Side-chain swaps in a minibinder against a bacterial glucosamidase-like protein

The target is a bacterial mannosyl-glycoprotein endo-beta-N-acetylglucosamidase-like domain-containing protein.

Target sequence: MALGVTSEEQLEAFLLQNNHHIGLSTARHLARLYIEESAIEGVNPDVAFTQMCLETGFLRFGGDVDSQQHNYCGLGVTGKGEKGLSFIDSRTGVRAHIQHLKAYASTEKLNTDLVDERFRFVERGSAEEIVDLTGKWATDTQYDKKIRSLLHRLGQI

Starting binder: MSAYEKYPGHAGIKASELDDKILQKVYEQAKKVAARYPEDSTQGKALKRNIEKIEKEMERRAKQ

Predicted complex (target, then binder):
């Protein structure tokens, strides 16, 4: 089982400290969703949450993905102005993110109904560690270092 | 020191790698989350398996 070490309250606080424009209820809701969906699938919520922070600019969005899509991890984004995938609500968007990360992290079956439309394209278990995400999850050559930096900052909350 | 200072490259941390204080904190949160789901649901069963792994490690430590 992959464990994280932060509480819902720490995730909420981390997000609010890094974006003062987020409502308390929004930050609390997302922190809860990441903890719940990660625990159900056996994925580290701290890694998933910091990926979301990196991918959305702490929910500032402002790139190709807009907030109404509930796309917290850049699924289907090509970098050519395409918006990527859209999900019906926040839980579904978080669930898709967790499923996608699980696809990389292990070969275990999902415990929730599949909502990640890109799940089948992942070589299962090909990125079991944070360093493996570079070049597979993202083309950014510093991706793993950025995630580790965020995890370090999160651990200080 | 946070666990990520000790385990900087890990996508997941094993219960055996956590000190007693952090393991207890993780256990309490796991129970809180599991209580949100019916025990006989698919999600509740998955969450119970997580708790059982944590409890197995705690029992291992208690046996000396």
């Amino acid at each position: 089982m992959a464990l994280g070490v932060t509480s819902e309250e720490q995730l909420e606080a981390f997000l609010l400290q890094n974006n003062h424009h987020i409502g308390l209820s929004t930050a609390r809701h997302l922190a809860r969703l990441y903890i719940e969906e990660s625990a159900i699938e056996g994925v580290n919520p701290d890694v998933a949450f910091t990926q979301m922070c990196l991918e959305t600019g702490f929910l500032r969005f402002g790139g190709d993905v807009d907030s109404q899509q509930h796309n917290y991890c850049g699924l289907g984004v090509t970098g050519k102005g395409e918006k990527g995938l859209s999900f019906i609500d926040s839980r579904t968007g978080v669930r898709a993110h967790i499923q996608h990360l699980k696809a990389y992290a292990s070969t275990e079956k999902l415990n929730t109904d599949l909502v990640d439309e890109r799940f089948r394209f992942v070589e299962r278990g090909s990125a079991e560690e944070i360093v493996d995400l570079t070049g597979k999850w993202a083309t950014d050559t510093q991706y793993d270092k950025k995630i580790r930096s965020l995890l370090h900052r999160l651990g200080q909350i | 020191m946070s666990a990520y200072e000790k385990y900087p490259g890990h996508a997941g941390i094993k219960a055996s790698e956590l000190d007693d204080k952090i393991l207890q904190k993780v256990y309490e949160q796991a129970k809180k989350v599991a209580a949100r789901y019916p025990e006989d649901s698919t999600q509740g069963k998955a969450l119970k398996r997580n708790i059982e792994k944590i409890e197995k490690e705690m029992e291992r430590r208690a046996k000396q």

Every structure here, and every gain or loss in binding, was computed rather than measured.

1. Computationally, the binder carrying Lys25→Arg + Gln43→Phe bound far less favorably than the starting design. Lys25 had hydrogen-bonded to the target's Gln10 and Val5 backbone, whereas arginine only grazed Val5. Position 43 traded target Ile40 for Ile35, Glu36 and Ala39. The binder shifted and lost backbone bonds to target Glu129 and Ile130, though neither swap can be blamed alone.

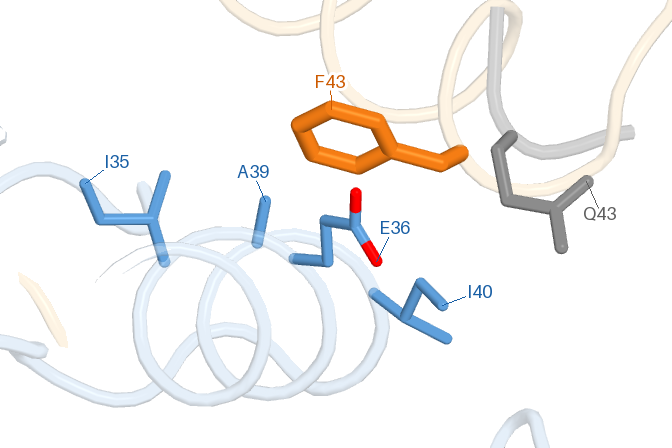
Gln43→Phe near target Ile35, Glu36, Ala39 and Ile40, with the old binder laid onto the new pose (old side chain gray, new orange, target blue). In every panel, a dashed line is a polar contact in that particular model; the text counts only contacts that most of the models share.

2. Leu47→Ile + Asn50→Tyr made predicted binding far worse. Isoleucine still rested on the target's Ala39 and Ile40. Tyrosine reached target Leu3, Gly42 and the Ala2 backbone, but gave up the asparagine's hydrogen bond to the Ala39 backbone. That bond or leucine's shape may have mattered more than the added contact.

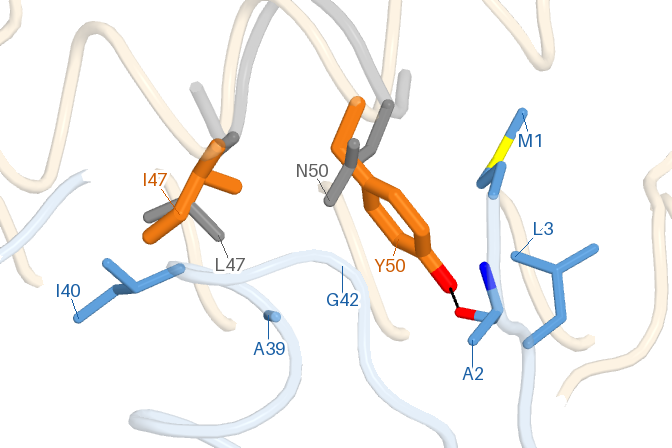
Leu47→Ile + Asn50→Tyr beside target Met1, Ala2, Leu3, Ala39, Ile40 and Gly42.

3. Leu47→Trp fell far short of the working design, still the original, in the predictions. In the binder's third helix, leucine had covered target Ala39 and Ile40, while tryptophan lay against Ile35 and Ala39. The binder moved, and its first helix lost target Ile130 and His152. The ring was probably too bulky for this hydrophobic patch.

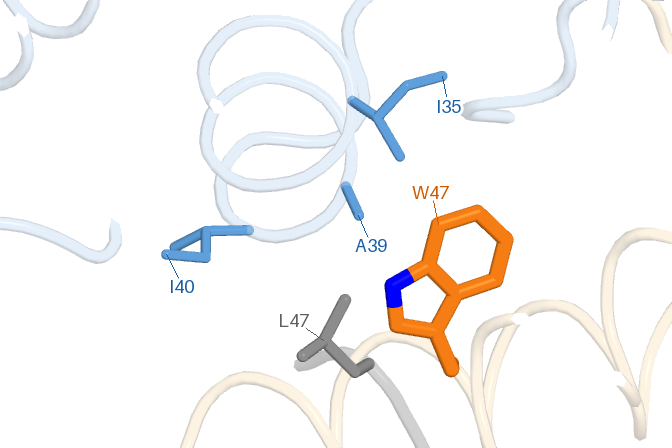
Leu47→Trp with target Ile35, Ala39 and Ile40.

4. With Tyr4→Glu + Leu47→Glu, modelled binding was far weaker. Tyr4 had packed against target Val5, Asp46 and Leu151 and hydrogen-bonded to Asn44 and Asp46; its replacement met only Arg148. Glu47 scarcely reached target Ala39, and the pose changed. Both swaps put charge where there had been nonpolar packing, a plausible cost.

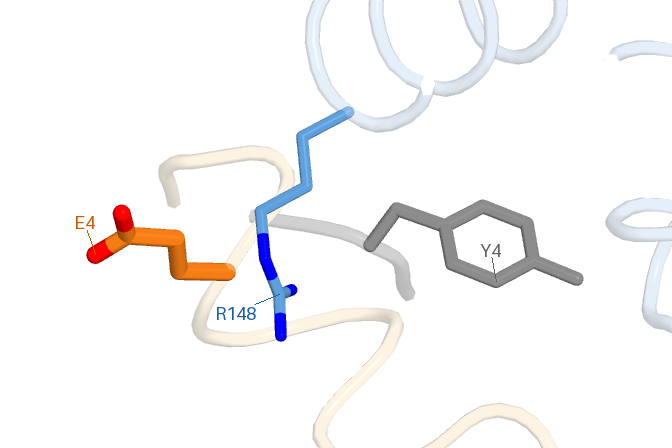
Tyr4→Glu near target Arg148, with the old binder laid onto the new pose.

5. Ala11→Pro + Lys25→Ala improved predicted binding, and this variant became the working design. In the binder's loop, proline kept a backbone bond to target Asn44 and extended the packing from Glu129 to Leu101 and Glu128. Ala25 dropped the lysine's hydrogen bonds and sat against target Val5. The binder resettled, adding backbone bonds from His10 to target Asn44 and from Ile13 to target Gly42. Proline may have stiffened the loop usefully, but the swaps were not tested separately.

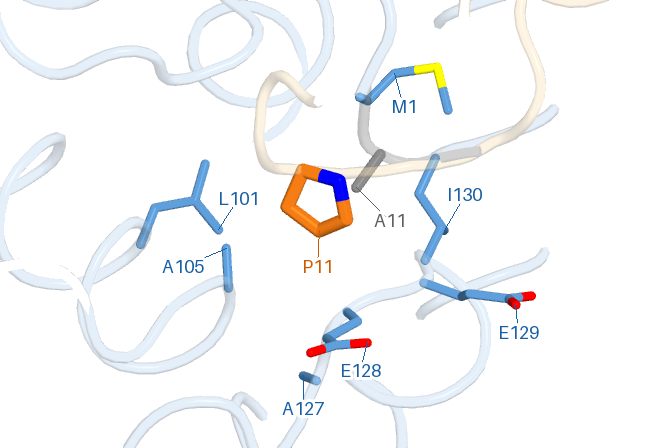
Ala11→Pro among target Met1, Leu101, Ala105 and residues 127 to 130.

6. Ser2→Tyr underperformed the working design in the calculations. Near the binder's N-terminus, serine had only brushed target His152, and tyrosine found no stable partner. The contacts do not explain the drop.

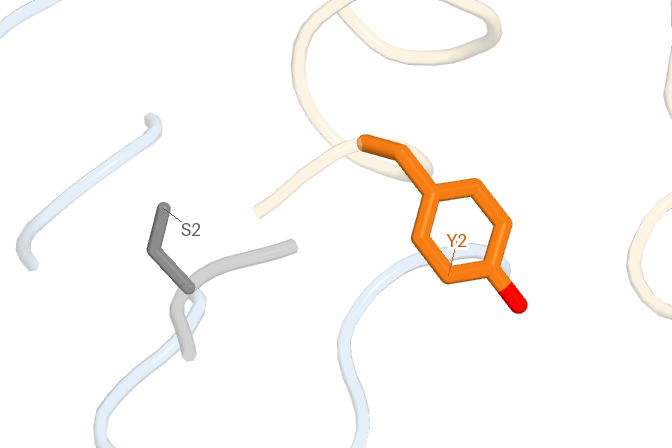
Ser2→Tyr, with the old binder laid onto the new pose and no target residue near enough to draw.

7. Computed binding with Pro11→Lys + Ile13→Val was far less favorable. Lysine formed a salt bridge to target Glu128 but lost proline's contacts with Asn44, Leu101 and Glu129, and the binder's Lys14 lost its own bridge to Glu128. As the pose shifted, position 13 left target Gly42, Val43 and Asn44 for Leu3 and Val5. The new charge pair apparently could not pay for the displaced loop.

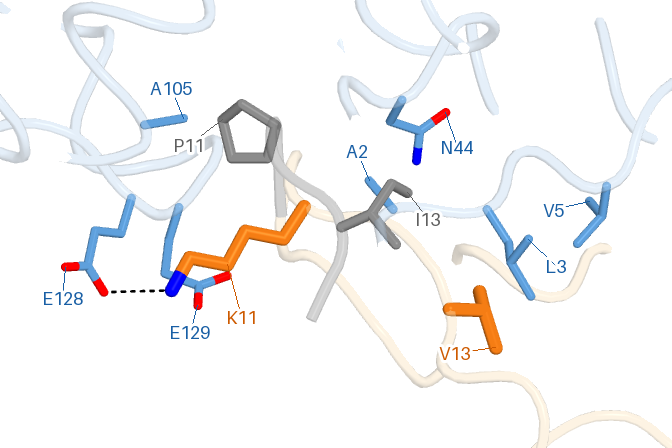
Pro11→Lys + Ile13→Val with target Ala2, Leu3, Val5, Asn44, Ala105, Glu128 and Glu129.

8. Ala3→Ile + Ala25→Ile left the binder predicted to bind far worse. Position 3, previously without a steady partner, now touched target Met1 and Val5. Ile25, however, hardly met Val5, where alanine had packed. As with Arg25 earlier, a larger side chain made little contact there, although both results involved a second swap.

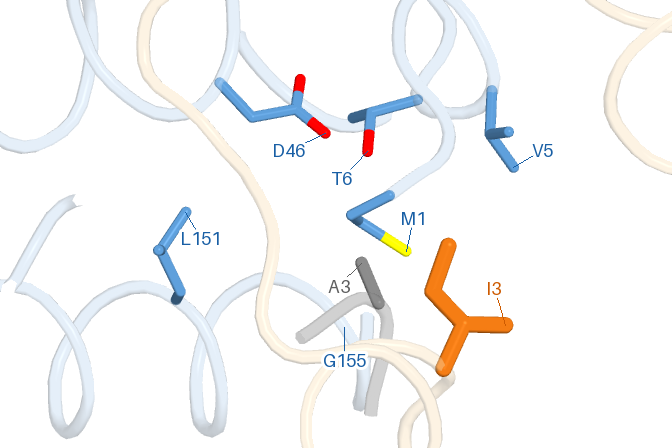
Ala3→Ile near target Met1, Val5, Thr6, Asp46, Leu151 and Gly155.

9. The pair Pro11→Tyr + Ile13→Phe trailed the working design in predicted binding. Tyrosine kept proline's partners and spread onto others, including target Val47, Ala105, Ile130 and Leu133. Phenylalanine retained the backbone bond to target Gly42 and reached Pro45. The binder's His10 lost its backbone bond to target Asn44, suggesting that the rings gained surface at the expense of loop geometry.

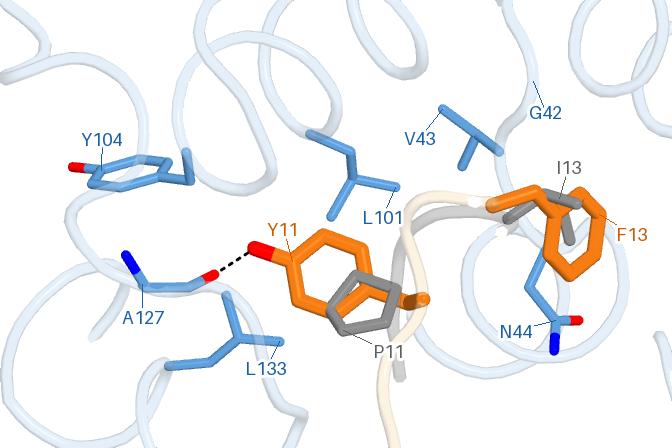
Pro11→Tyr + Ile13→Phe with target Gly42, Val43, Asn44, Leu101, Tyr104, Ala127 and Leu133.

10. In the modelling, the binder carrying Ile22→Val + Leu47→Tyr fared far worse. Ile22 had only skimmed target Ala2 and Leu3, while Leu47 had rested on Ala39 and Ile40. The variant could not be placed reliably, so its contacts are unknown. The earlier tryptophan result makes the ring at 47 a reasonable suspect.

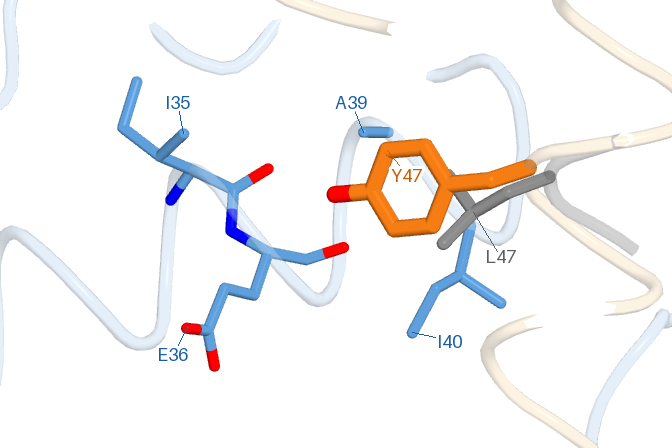
Leu47→Tyr near target Ile35, Glu36, Ala39 and Ile40, with the variant laid onto the earlier design's pose.

11. Arg36→Gln made predicted binding far worse. From the binder's second helix, arginine had formed salt bridges to target Glu8 and Glu36; neutral glutamine kept just a hydrogen bond to Glu36. The binder shifted, and its Gln29 and Tyr37 lost hydrogen bonds too. The positive charge likely anchored this helix to the acidic pair.

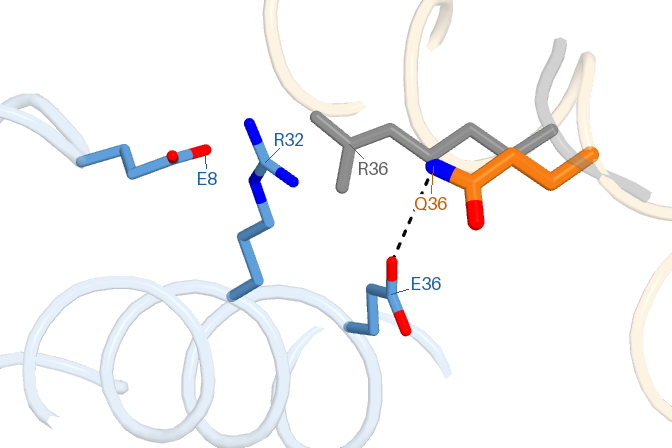
Arg36→Gln with target Glu8, Arg32 and Glu36.

12. Tyr37→Phe + Arg60→Lys outperformed the working design computationally, and both swaps were carried forward. Tyr37 had hydrogen-bonded to target Glu36 and leaned on Ile40, whereas phenylalanine packed against both, so the hydroxyl seemed dispensable. Position 60 had no lasting target contact either way. That points toward Phe37, though Lys60 could have helped indirectly.

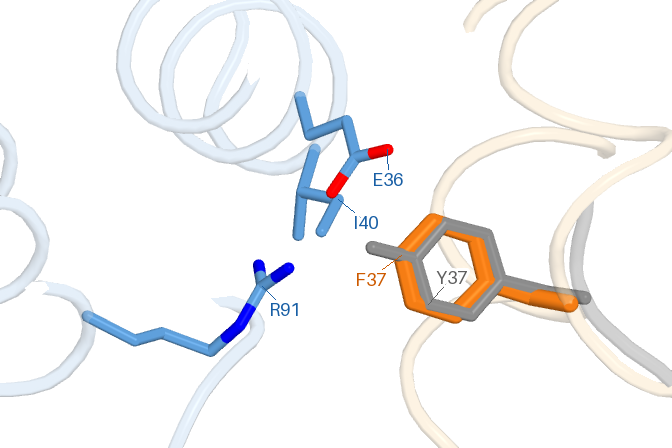
Tyr37→Phe with target Glu36, Ile40 and Arg91.

13. Arg36→Gln, now on the updated working design, gave far less favorable computed binding. Arginine had bridged target Glu8 and Glu36 despite the like-charged Arg32 nearby. With glutamine, no trustworthy pose emerged. Seeing the loss in both backgrounds strengthened the case for arginine here.

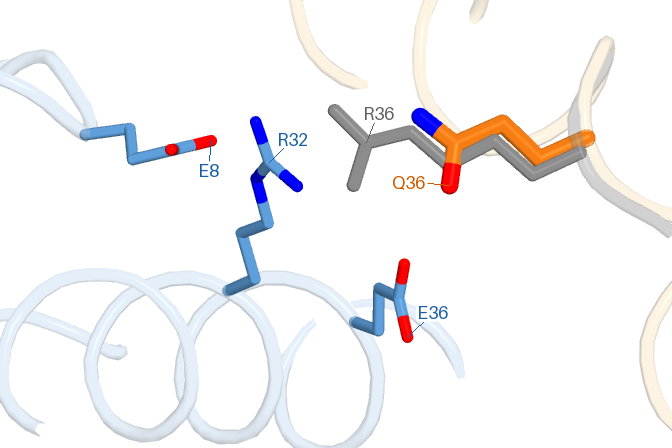
Arg36→Gln in the updated binder, near target Glu8, Arg32 and Glu36.

14. Tyr7→Ile + Ile13→Phe weakened predicted binding. Tyr7 had lightly touched target Gly4, Val5, Thr6 and Asp46, and isoleucine held no steady contact. Phe13 kept the backbone bond to target Gly42, but its packing slid from Gly42 toward Pro45. Phe13 had now appeared in two poorer variants, though never alone.

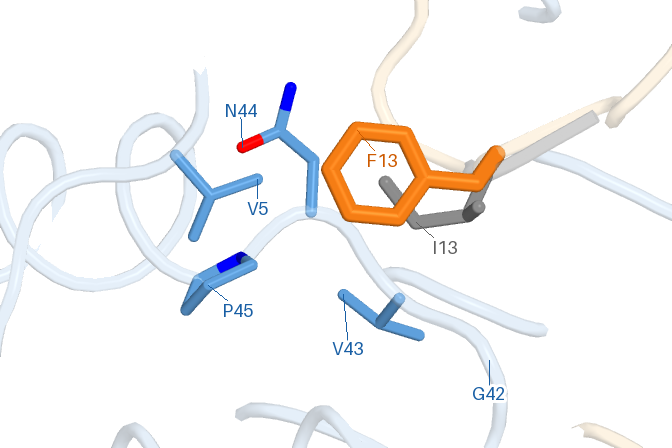
Ile13→Phe with target Val5, Gly42, Val43, Asn44 and Pro45.

15. Pro8→Leu beat the working design in the predictions and was kept. Proline, in the binder's first helix, had made no stable target contact, while leucine packed against target Leu151. The binder's Glu5 also gained a hydrogen bond to target His152 and its Tyr7 a backbone bond to target Asn44, although His10 lost one to Glu128. Leucine probably supplied both a hydrophobic contact and a more regular helix.

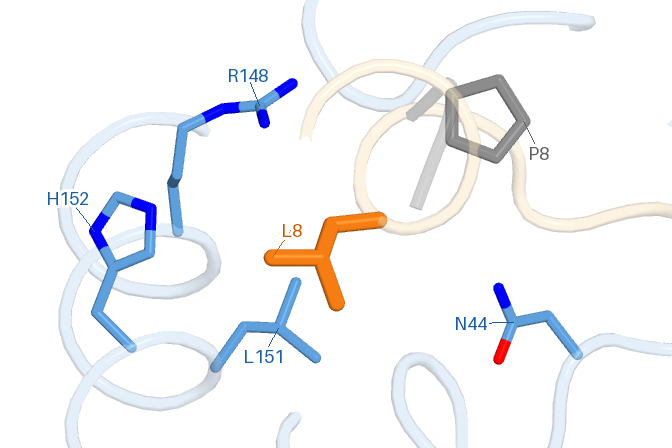
Pro8→Leu near target Asn44, Arg148, Leu151 and His152, with the old binder laid onto the new pose.

16. Computationally, the binder carrying Lys21→Tyr + Leu47→Trp bound far less favorably. Lys21 had no regular partner, and tyrosine just grazed target Leu3. Tryptophan stayed on target Ala39 and Ile40 this time, but the binder's Glu5 lost target His152 and its Gln29 lost target Ile35. As before, bulk at 47 seemed to disturb distant contacts.

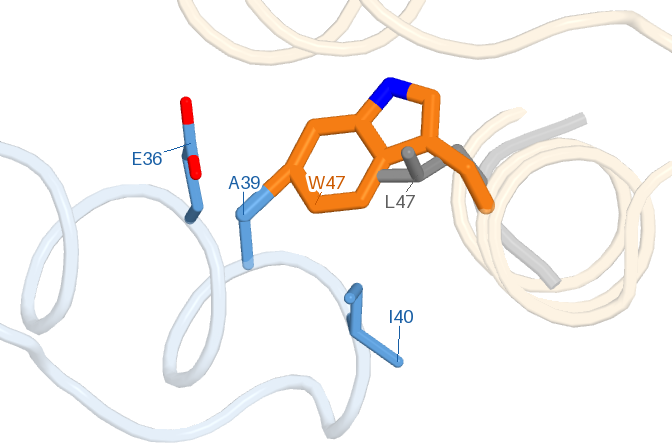
Leu47→Trp with target Glu36, Ala39 and Ile40.

17. Tyr7→Ser made modelled binding worse. Tyrosine had both packed against and hydrogen-bonded to target Asn44, and serine held no steady contact. The binder's Leu8 also came off target Leu151, and its Pro11 off target Ala105. The ring may have braced this stretch, which would fit the earlier result with isoleucine.

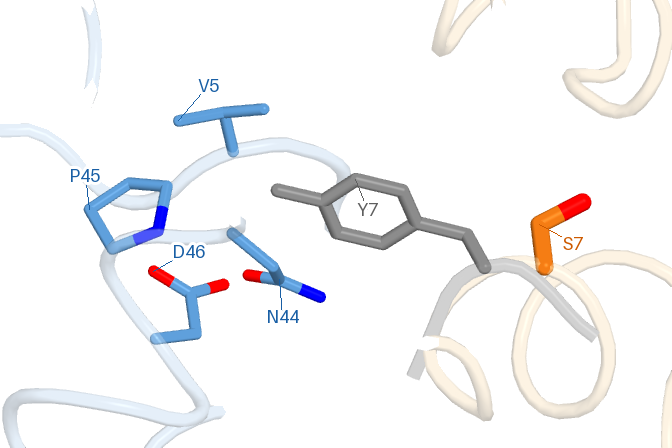
Tyr7→Ser with target Val5, Asn44, Pro45 and Asp46.

The best design overall was variant 15, carrying Pro8→Leu + Ala11→Pro + Lys25→Ala + Tyr37→Phe + Arg60→Lys. It was predicted to bind far better than the starting design, with a confidently modelled interface.

Final binder: MSAYEKYLGHPGIKASELDDKILQAVYEQAKKVAARFPEDSTQGKALKRNIEKIEKEMEKRAKQ

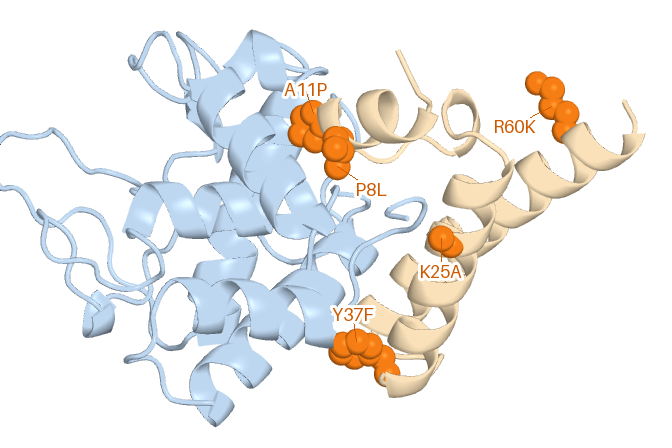
The final complex, with the target pale blue, the binder pale orange and side chains changed from the start as orange spheres.

For this target, the predictions favored a binder loop that paired its backbone with target Gly42 and Asn44, with proline at 11 against target Leu101 and isoleucine at 13. In the first helix, they favored tyrosine at 7 on target Asn44 and leucine at 8 on target Leu151. Further along, they favored alanine at 25 against target Val5, arginine at 36 between target Glu8 and Glu36, phenylalanine at 37 and leucine at 47 around target Ile40, and asparagine at 50 bonding to the neighboring target backbone. The evidence was firmest at binder positions 7, 8, 36 and 47, which were changed singly.

The predictions argued against removing the charge at 36, shrinking Tyr7 or putting tryptophan at 47. Every other replacement of Leu47 also came in a far poorer variant, and larger residues at 11, 13 and 25 accompanied losses, although those were all paired swaps. Extra contact was a poor guide when the swaps also cost the binder its existing backbone hydrogen bonds.